# Minibinder mutations against a fibronectin type-III domain-containing protein

The target is a fibronectin type-III domain-containing protein from Actinomycetes, possibly shown as a single domain.

Target sequence: MTVVKSLDTPPAVGNFDDTVLVQISSASYTEGVPEVGVTFVAPTSGRVLITIGGGLRDNGANATRVFMAPQVFEDDSDGTVVLSPTVGQYGIGSAGEQSEFMYYSRTSLLSDLTPGRVYYARVMHQTSNTPGSPTADIACREITVSPA

Starting binder: SPEFEREVEEFMERMLEKSPNFLENAEKYLAASEALAEARKDPSVSPKEKKKARNRYFRKLESMLNGAEDFYLADEEELRRLKAKTAELKAQQ

This is the structural model for those sequences.
């Protein structure tokens, strides 16, 4: 009789880049340069914790908001999107009128992944940019993915 | 579905009336939609390339809906319905 072993829990993976993105103006989610992302294998549970982090500021601009959120694909960035970026789910955002960098982090559960499948996760950002006056900066972009 | 595509286009037009900043989202969606349509009617385009175009279409559609949500432009019930239908169609191969 062969005993089938239960779940393998793949190691957590992460990526970090300390490039300051200055005067970002994109009013739709974009990955930035350099892109900050990780490839991971879904655990047998089909669940992961995704943590994103970054420093956000608007240099004191009243109307500018800066948002970051993860995007997750099957396989690689040409694959099917399984998590689209939005600040309300899995994302972080500036409070407005932040002249200095404030550092935010958020951990969220992503469920219903296919066990053993390869996924790609990256951070995305957008701004409520005031036309003609881009004031948004992002620093220390980070993402980690842990089995849950 | 031609009915769903018309619904998305009408939604997009309403969002543009509310905020000029929505234009960037709308342009990205329209470009991906046009690219998918061209790929589908060209017999020289491989099934793999058609799938990539389809994946990009849904990526841009979902990002556009999320943009409308993140900036509080759209009715919540309408967004929920459009997101649910998008997820349903995306799951169909």
């Amino acid at each position: 009789m062969t005993v089938v072993k239960s779940l393998d829990t793949p190691p957590a993976v992460g990526n970090f880049d300390d490039t300051v993105l200055v005067q970002i103006s994109s009013a739709s989610y974009t990955e930035g340069v350099p892109e900050v992302g990780v490839t991971f294998v879904a655990p047998t549970s089909g669940r992961v914790l995704i943590t994103i982090g970054g420093g956000l500021r608007d240099n004191g601009a009243n109307a500018t908001r800066v948002f970051m959120a993860p995007q997750v694909f099957e396989d690689d960035s040409d694959g099917t999107v399984v998590l689209s970026p939005t600040v309300g789910q899995y994302g972080i955002g500036s409070a407005g009128e932040q002249s200095e960098f404030m550092y935010y982090s958020r951990t969220s559960l992503l469920s219903d992944l296919t066990p053993g499948r390869v996924y790609y996760a990256r951070v995305m950002h957008q701004t409520s940019n005031t036309p003609g006056s881009p004031t948004a900066d992002i620093a220390c972009r980070e993402i980690t993915v842990s089995p849950a | 579905s031609p009915e769903f595509e018309r619904e998305v286009e009408e939604f997009m037009e309403r969002m543009l009336e509310k905020s000029p900043n929505f234009l960037e989202n709308a342009e990205k969606y329209l470009a991906a939609s046009e690219a998918l349509a061209e790929a589908r009617k060209d017999p020289s385009v491989s099934p793999k390339e058609k799938k990539k175009a389809r994946n990009r279409y849904f990526r841009k559609l979902e990002s556009m809906l999320n943009g409308a949500e993140d900036f509080y432009l759209a009715d919540e019930e309408e967004l929920r319905r459009l997101k649910a239908k998008t997820a349903e169609l995306k799951a169909q191969q």

All structures here are computed, and the effects on binding are estimates that no experiment has tested.

## The helix 3 face and its flanks

Problem: How do the binder mutations N66->H and F71->Q, both in helix 3, affect the starting design?

Solution: They are predicted to impair binding greatly. Originally, N66 hydrogen-bonds to the target's P85 backbone, while F71 rests against target F67, Q126, T127 and S128. Glutamine gives up an aromatic surface and histidine may crowd the P85 loop, but the variant has no reliable placement to confirm either idea. The starting design remains the running best.

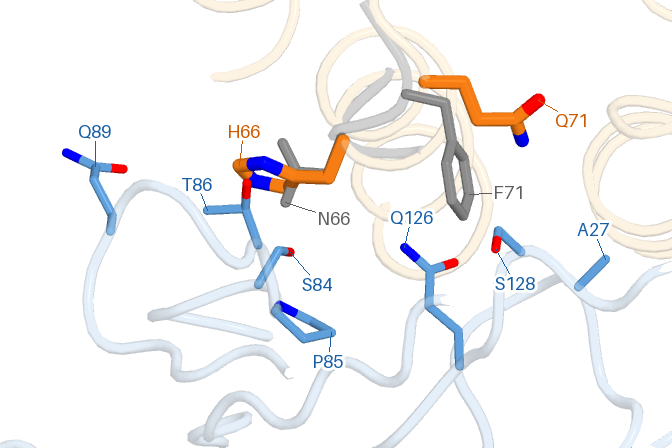
N66->H and F71->Q are overlaid on the earlier pose near target P85 and Q126, with old side chains gray, new ones orange and target residues blue. In every panel, a dashed line is a polar contact in that particular model; some don't hold up in repeat predictions, and the text doesn't count them.

Problem: What follows from E62->K in helix 3 with K90->D in helix 4?

Solution: Predicted binding is far weaker, with no dependable pose. In the running best, binder E62 hydrogen-bonds to target S84, and binder K90 to the target's V81 backbone. Both mutations reverse a charge, and aspartate is short and cannot donate a hydrogen bond as lysine does. Either could be responsible.

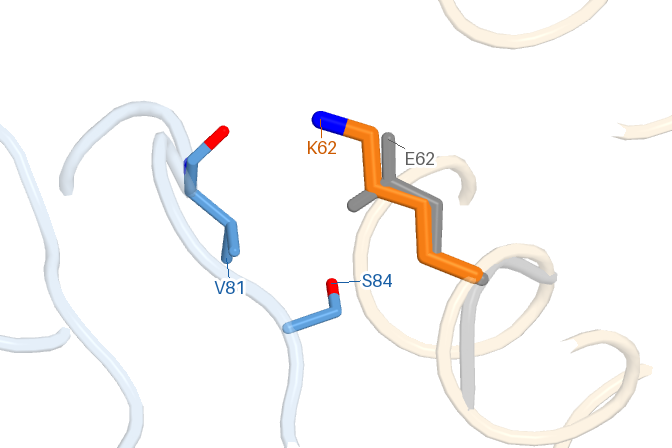
E62->K is overlaid on the earlier pose beside target V81 and S84.

Problem: How does helix 3 respond to N55->T and R59->F?

Solution: The variant heavily underperforms in silico, and its position is uncertain. Binder N55 normally hydrogen-bonds to target T80 and the D78 backbone, which shorter threonine may not reach. Binder R59 lies against target F73 and V81 and bonds to the S77 backbone. Phenylalanine could offer packing there, but no hydrogen bond.

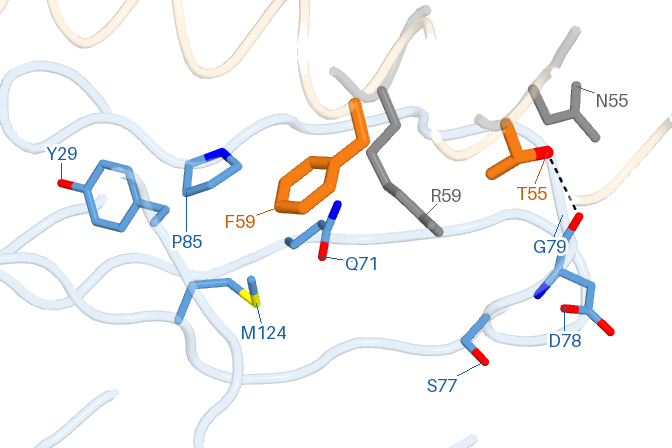
R59->F and N55->T appear with target Q71, S77, D78 and G79.

Problem: What happens with N21->D and E24->M in helix 2?

Solution: The pair is far inferior by the score and yields no trustworthy complex. Binder N21 hydrogen-bonds to the target's N129 backbone, and binder E24 to target S26, S28 and the A27 backbone. Aspartate lacks asparagine's donor group and methionine lacks a carboxylate, so both polar attachments may suffer.

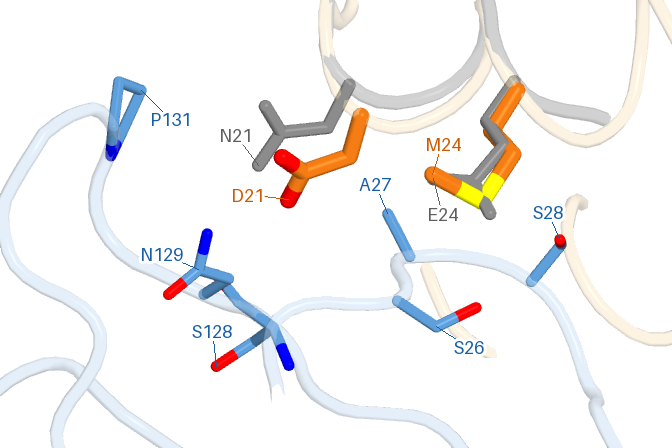
N21->D and E24->M are overlaid on the earlier pose near target S26, S28 and N129.

Problem: What is the effect of K28->F in helix 2 with K52->M in helix 3?

Solution: They are predicted to impair binding severely, and the model cannot place the binder reliably. The original K28 hydrogen-bonds to target S28, and K52 forms a salt bridge with target D78. Nonpolar replacements can do neither, which plausibly matters against these polar loops.

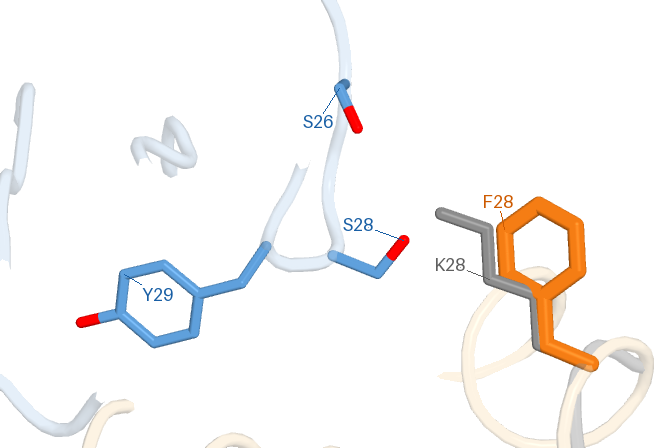
K28->F is overlaid on the earlier pose beside target S26, S28 and Y29.

Problem: How does the binder fare with R59->K and K90->R?

Solution: It underperforms in silico by a wide margin, without a credible pose. Both charges are preserved, so position 59 stays positive near the target's positive R122. The changed shapes may disturb bonds to the target's S77 and V81 backbones, but the original contacts do not explain so large a drop.

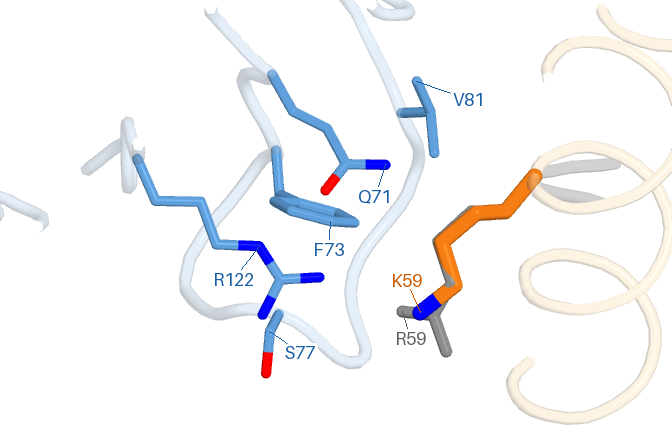
R59->K appears with target F73, S77, V81 and R122.

Problem: What do N66->R and K90->H do to the running best?

Solution: Predicted binding becomes much weaker, and no placement is convincing. Binder N66 sits against target P85 and T86, where a long arginine may fit poorly. At binder position 90, histidine may fall short of the target's V81 backbone. Their effects cannot be separated.

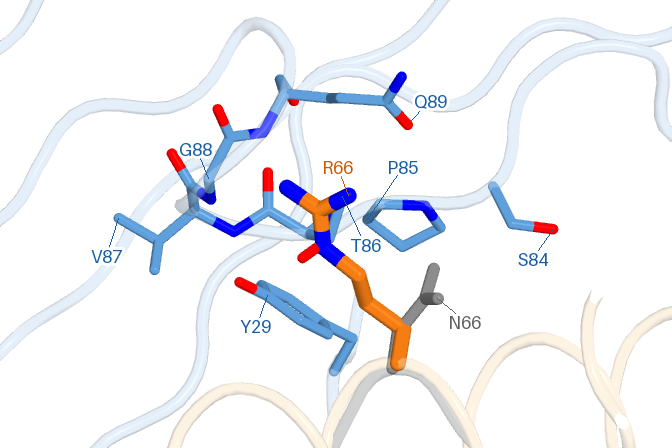
N66->R is overlaid on the earlier pose near target S84, P85 and T86.

Problem: What results from L30->K in helix 2 and R59->E in helix 3?

Solution: The variant is far superior by the score. Binder R59 had placed a positive charge near target R122. E59 forms a salt bridge with it instead and hydrogen-bonds to target Q71, giving up the target's S77 backbone but still packing against F73 and V81. Binder K28 also gains a bond to the target's Y29 backbone.

Position 30 makes no lasting target contact before or after. Turning repulsion into attraction is therefore the likely explanation, though neither mutation is tested alone. Both are carried forward in the new running best.

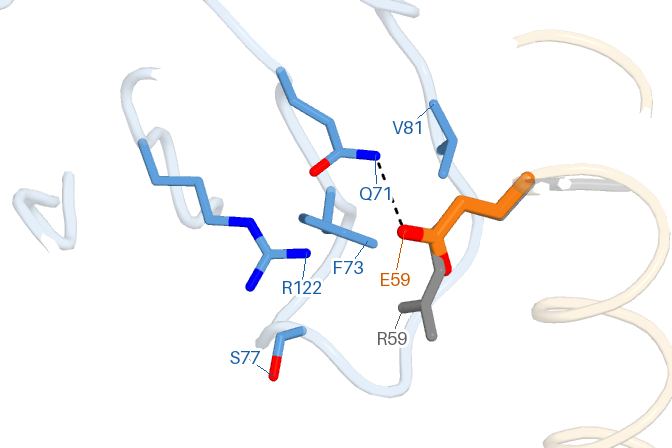
R59->E appears with target Q71, F73, V81 and R122.

## The loop contacts of helices 2, 3 and 4

Problem: How do K28->L and N55->Q compare with the running best?

Solution: They are predicted to impair binding substantially. Binder L28 only grazes target S28, losing the lysine's hydrogen bonds to S28 and the Y29 backbone. Binder Q55 still bonds to target T80 but loses the D78 backbone bond and the packing on G79 and T80.

Binder E59 and D70 also stop packing against target F73 and F67, respectively. This suggests that changes at the loops can loosen the wider interface.

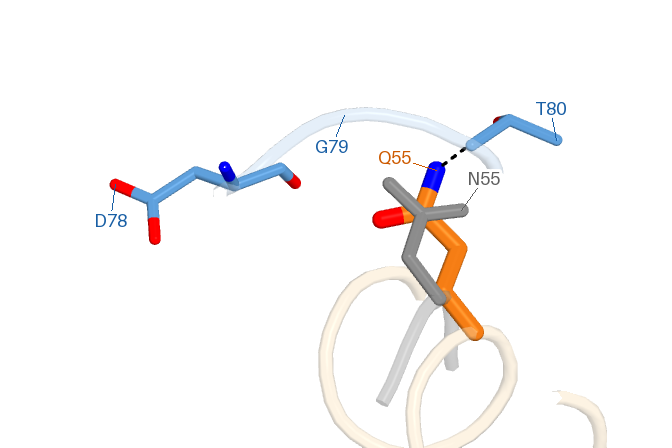
N55->Q appears with target D78, G79 and T80.

Problem: What comes of E62->H and E69->Q in helix 3?

Solution: The variant is inferior by the score. Binder H62 rests against target S84 without the glutamate's hydrogen bond, while position 69 only brushes target T86 in either form. Binder D70 gains packing on target Y29. The lost bond or the removal of two negative charges might account for the decline.

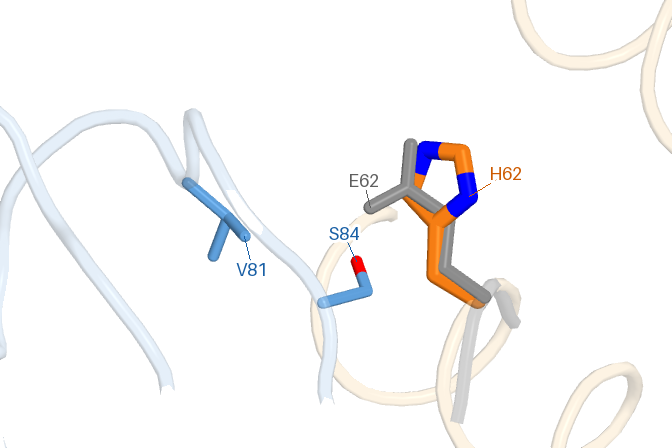
E62->H appears with target V81 and S84.

Problem: How does K52->H perform alongside K90->R?

Solution: Predicted binding is much weaker. Binder H52 still touches target D78, but a hydrogen bond replaces the salt bridge. Binder R90 keeps the bond to the target's V81 backbone and adds packing on T80. Since histidine is mostly neutral, the lost charge pair is a plausible cause, although R90 also appeared in an earlier variant that underperformed.

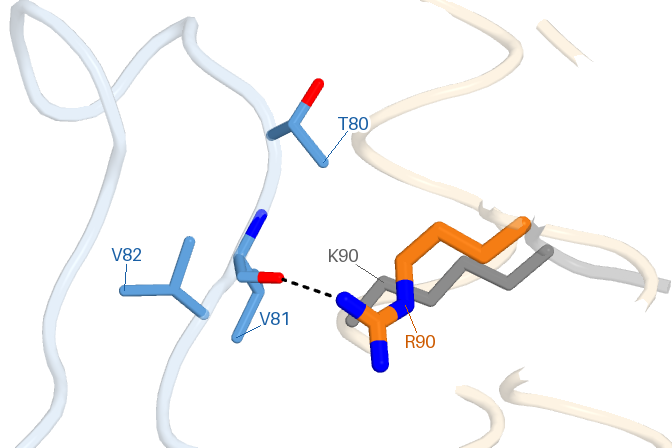
K90->R appears with target T80, V81 and V82.

Problem: What is the outcome of E24->R with K90->I?

Solution: The pair greatly underperforms in silico and leaves the pose unresolved. Binder E24 accepts hydrogen bonds from the target's S26–S28 loop, whereas arginine is a bulky donor. Isoleucine's side chain cannot reproduce binder K90's bond to the target's V81 backbone. Either mismatch could contribute.

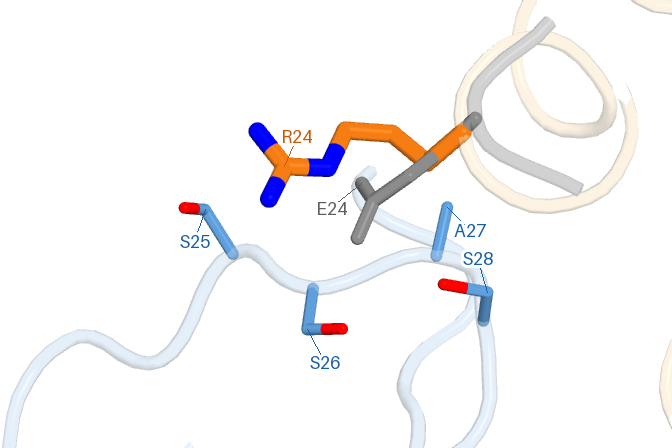
E24->R is overlaid on the earlier pose beside target S26, A27 and S28.

Problem: How do N66->G in helix 3 and E76->S in helix 4 change the picture?

Solution: They are predicted to impair binding. Binder G66 loses the bond to the target's P85 backbone and hardly meets P85 or T86; glycine also tends to destabilize helices. Position 76 has no consistent target contact either way.

Elsewhere, binder E69, D70 and K90 gain contacts with target T86, Y29 and T80, respectively, while binder K28 loses its bond to the target's Y29 backbone. Together with the histidine and arginine variants, this suggests that asparagine's size and polarity suit position 66.

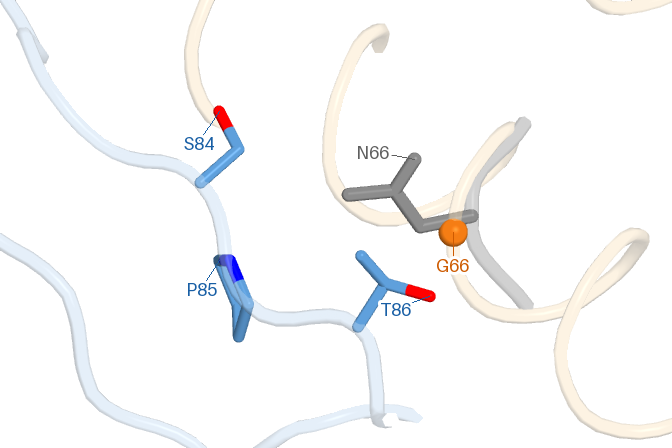
N66->G appears with target S84, P85 and T86.

## The target's strands and neighboring loops

Problem: What happens when helix 3 takes E59->R and F71->N?

Solution: The variant is far inferior by the score. Binder R59 regains the target's S77 backbone, but loses the Q71 bond and again faces R122 with a like charge. Binder N71 only skims target F67, Q126 and S128, where phenylalanine had packed. Binder K28, N55 and D70 lose contacts too. Charge repulsion and lost aromatic packing may both contribute.

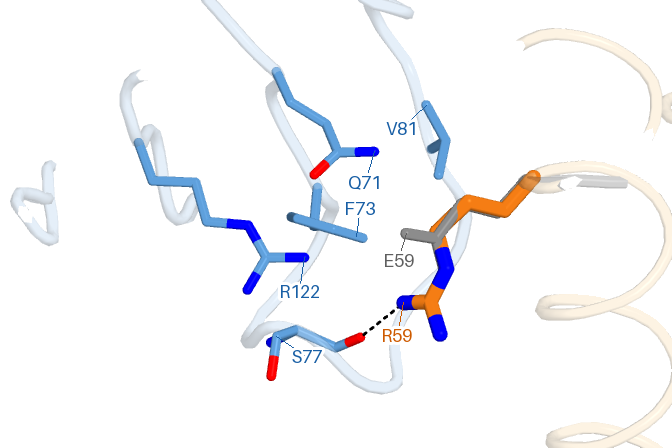
E59->R appears with target Q71, F73, S77 and R122.

Problem: How does the binder respond to E59->K and D70->F?

Solution: Predicted binding is far weaker, with no reliable arrangement of the chains. Lysine cannot form binder E59's salt bridge with target R122. Binder D70 hydrogen-bonds to target Y29, T86, Q126 and the V87 backbone. Phenylalanine might seem suited to the nearby target F67 and V87, but it would leave that polar network without its partner.

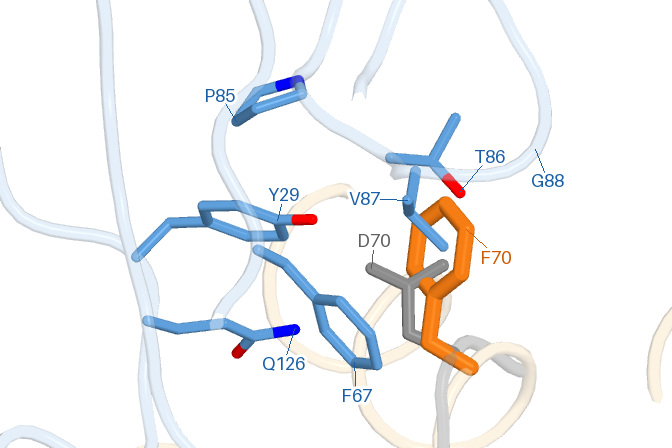
D70->F is overlaid on the earlier pose among target Y29, F67, T86 and Q126.

Problem: What is the effect of P2->E in helix 1 with S63->L in helix 3?

Solution: The variant outperforms the running best in silico. Binder S63 scarcely reached target P85, whereas L63 packs against it, a natural match between nonpolar side chains. Position 2 has no persistent target contact in either form.

Nearby bonds rearrange: target S28 exchanges binder E24 for N25 as a partner, and target S84 exchanges binder E62 for N66. Binder E24 also stops packing on target A27. The leucine contact probably helps, though it is not isolated. Both mutations join the running best.

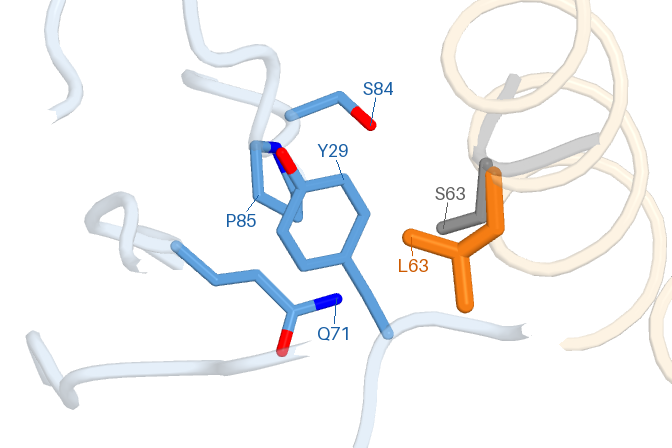
S63->L appears with target Y29, Q71, S84 and P85.

Problem: How does E24->K fare together with D70->F?

Solution: The combination is predicted to impair binding sharply, and its pose is doubtful. Lysine cannot accept hydrogen bonds as binder E24 does at target S26 and the A27 backbone. Phenylalanine again removes the carboxylate facing target Y29, T86 and Q126. Both positions appear to favor acidic residues, though neither is changed alone.

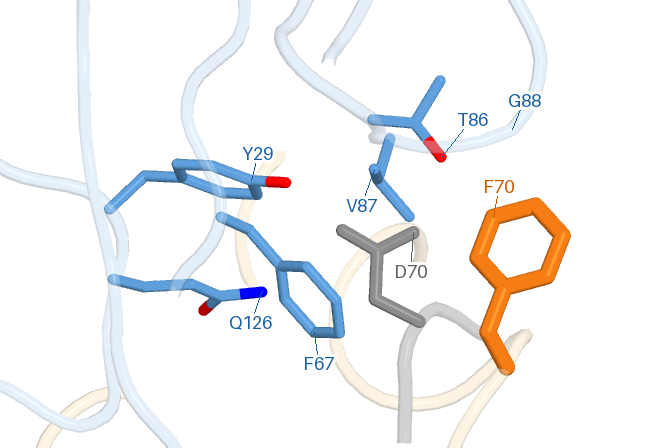
D70->F is overlaid on the earlier pose near target Y29, T86, V87 and Q126.

Problem: What follows from N25->D in helix 2 and K51->Y in helix 3?

Solution: The variant markedly underperforms in silico. Binder D25 keeps its contacts with target S28 but loses the A27 backbone bond, perhaps because it lacks an amide donor. Binder K28 also loses its bond to the target's Y29 backbone. Binder Y51 gains a hydrogen bond to target T80, which lysine hardly reached, but this evidently does not compensate.

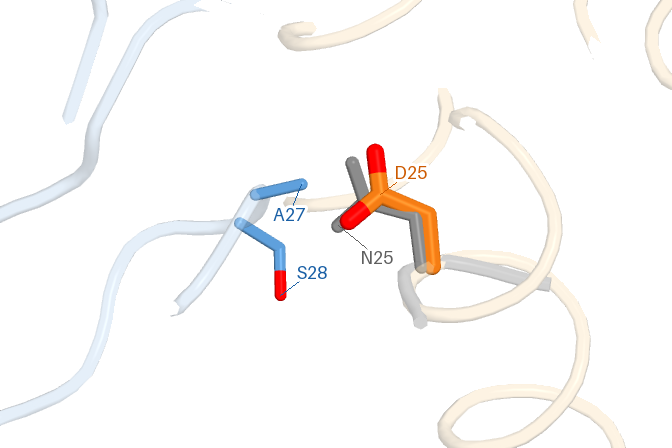
N25->D appears with target A27 and S28.

## The complete interface

The best design overall carries P2->E, L30->K, R59->E and S63->L. It is far superior to the start by the score, and its interface is predicted with confidence.

Final binder: SEEFEREVEEFMERMLEKSPNFLENAEKYKAASEALAEARKDPSVSPKEKKKARNRYFEKLELMLNGAEDFYLADEEELRRLKAKTAELKAQQ

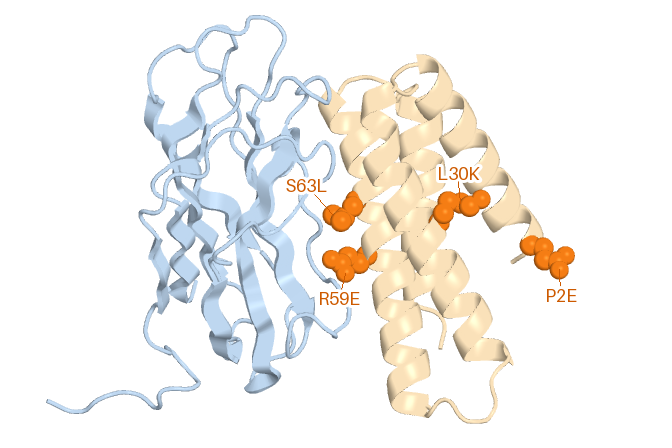
The whole final complex shows the target in pale blue and the binder in pale orange, with side chains that differ from the start as orange spheres.

Because the mutations come in pairs, preferences at single positions are inferences. Along helix 3, the predictions favor glutamate at binder position 59 to meet target R122 and Q71, and aspartate at 70 for target Y29, T86 and Q126. Nonpolar packing comes from binder L63 on target P85 and binder F71 on target F67 and Q126–S128. Binder N66 supplies a compact amide for target S84 and P85, with binder E62 alongside.

At the target's D78–V81 loop, the predictions favor positive charge from binder K52 and R56, both paired with target D78, plus hydrogen bonds from binder N55 and K90. On helix 2, they favor polar side chains: binder N21 for the target's S128 and N129 backbone, and binder E24, N25 and K28 for the target's S26–Y29 loop.

The predictions argue against positive charge at binder position 59 or 24, nonpolar replacements at 24, 28 or 70, and loss of the aromatic ring at 71. Even conservative swaps among the loop-binding asparagines and lysines call for caution, since their reach and hydrogen-bond donors appear to matter.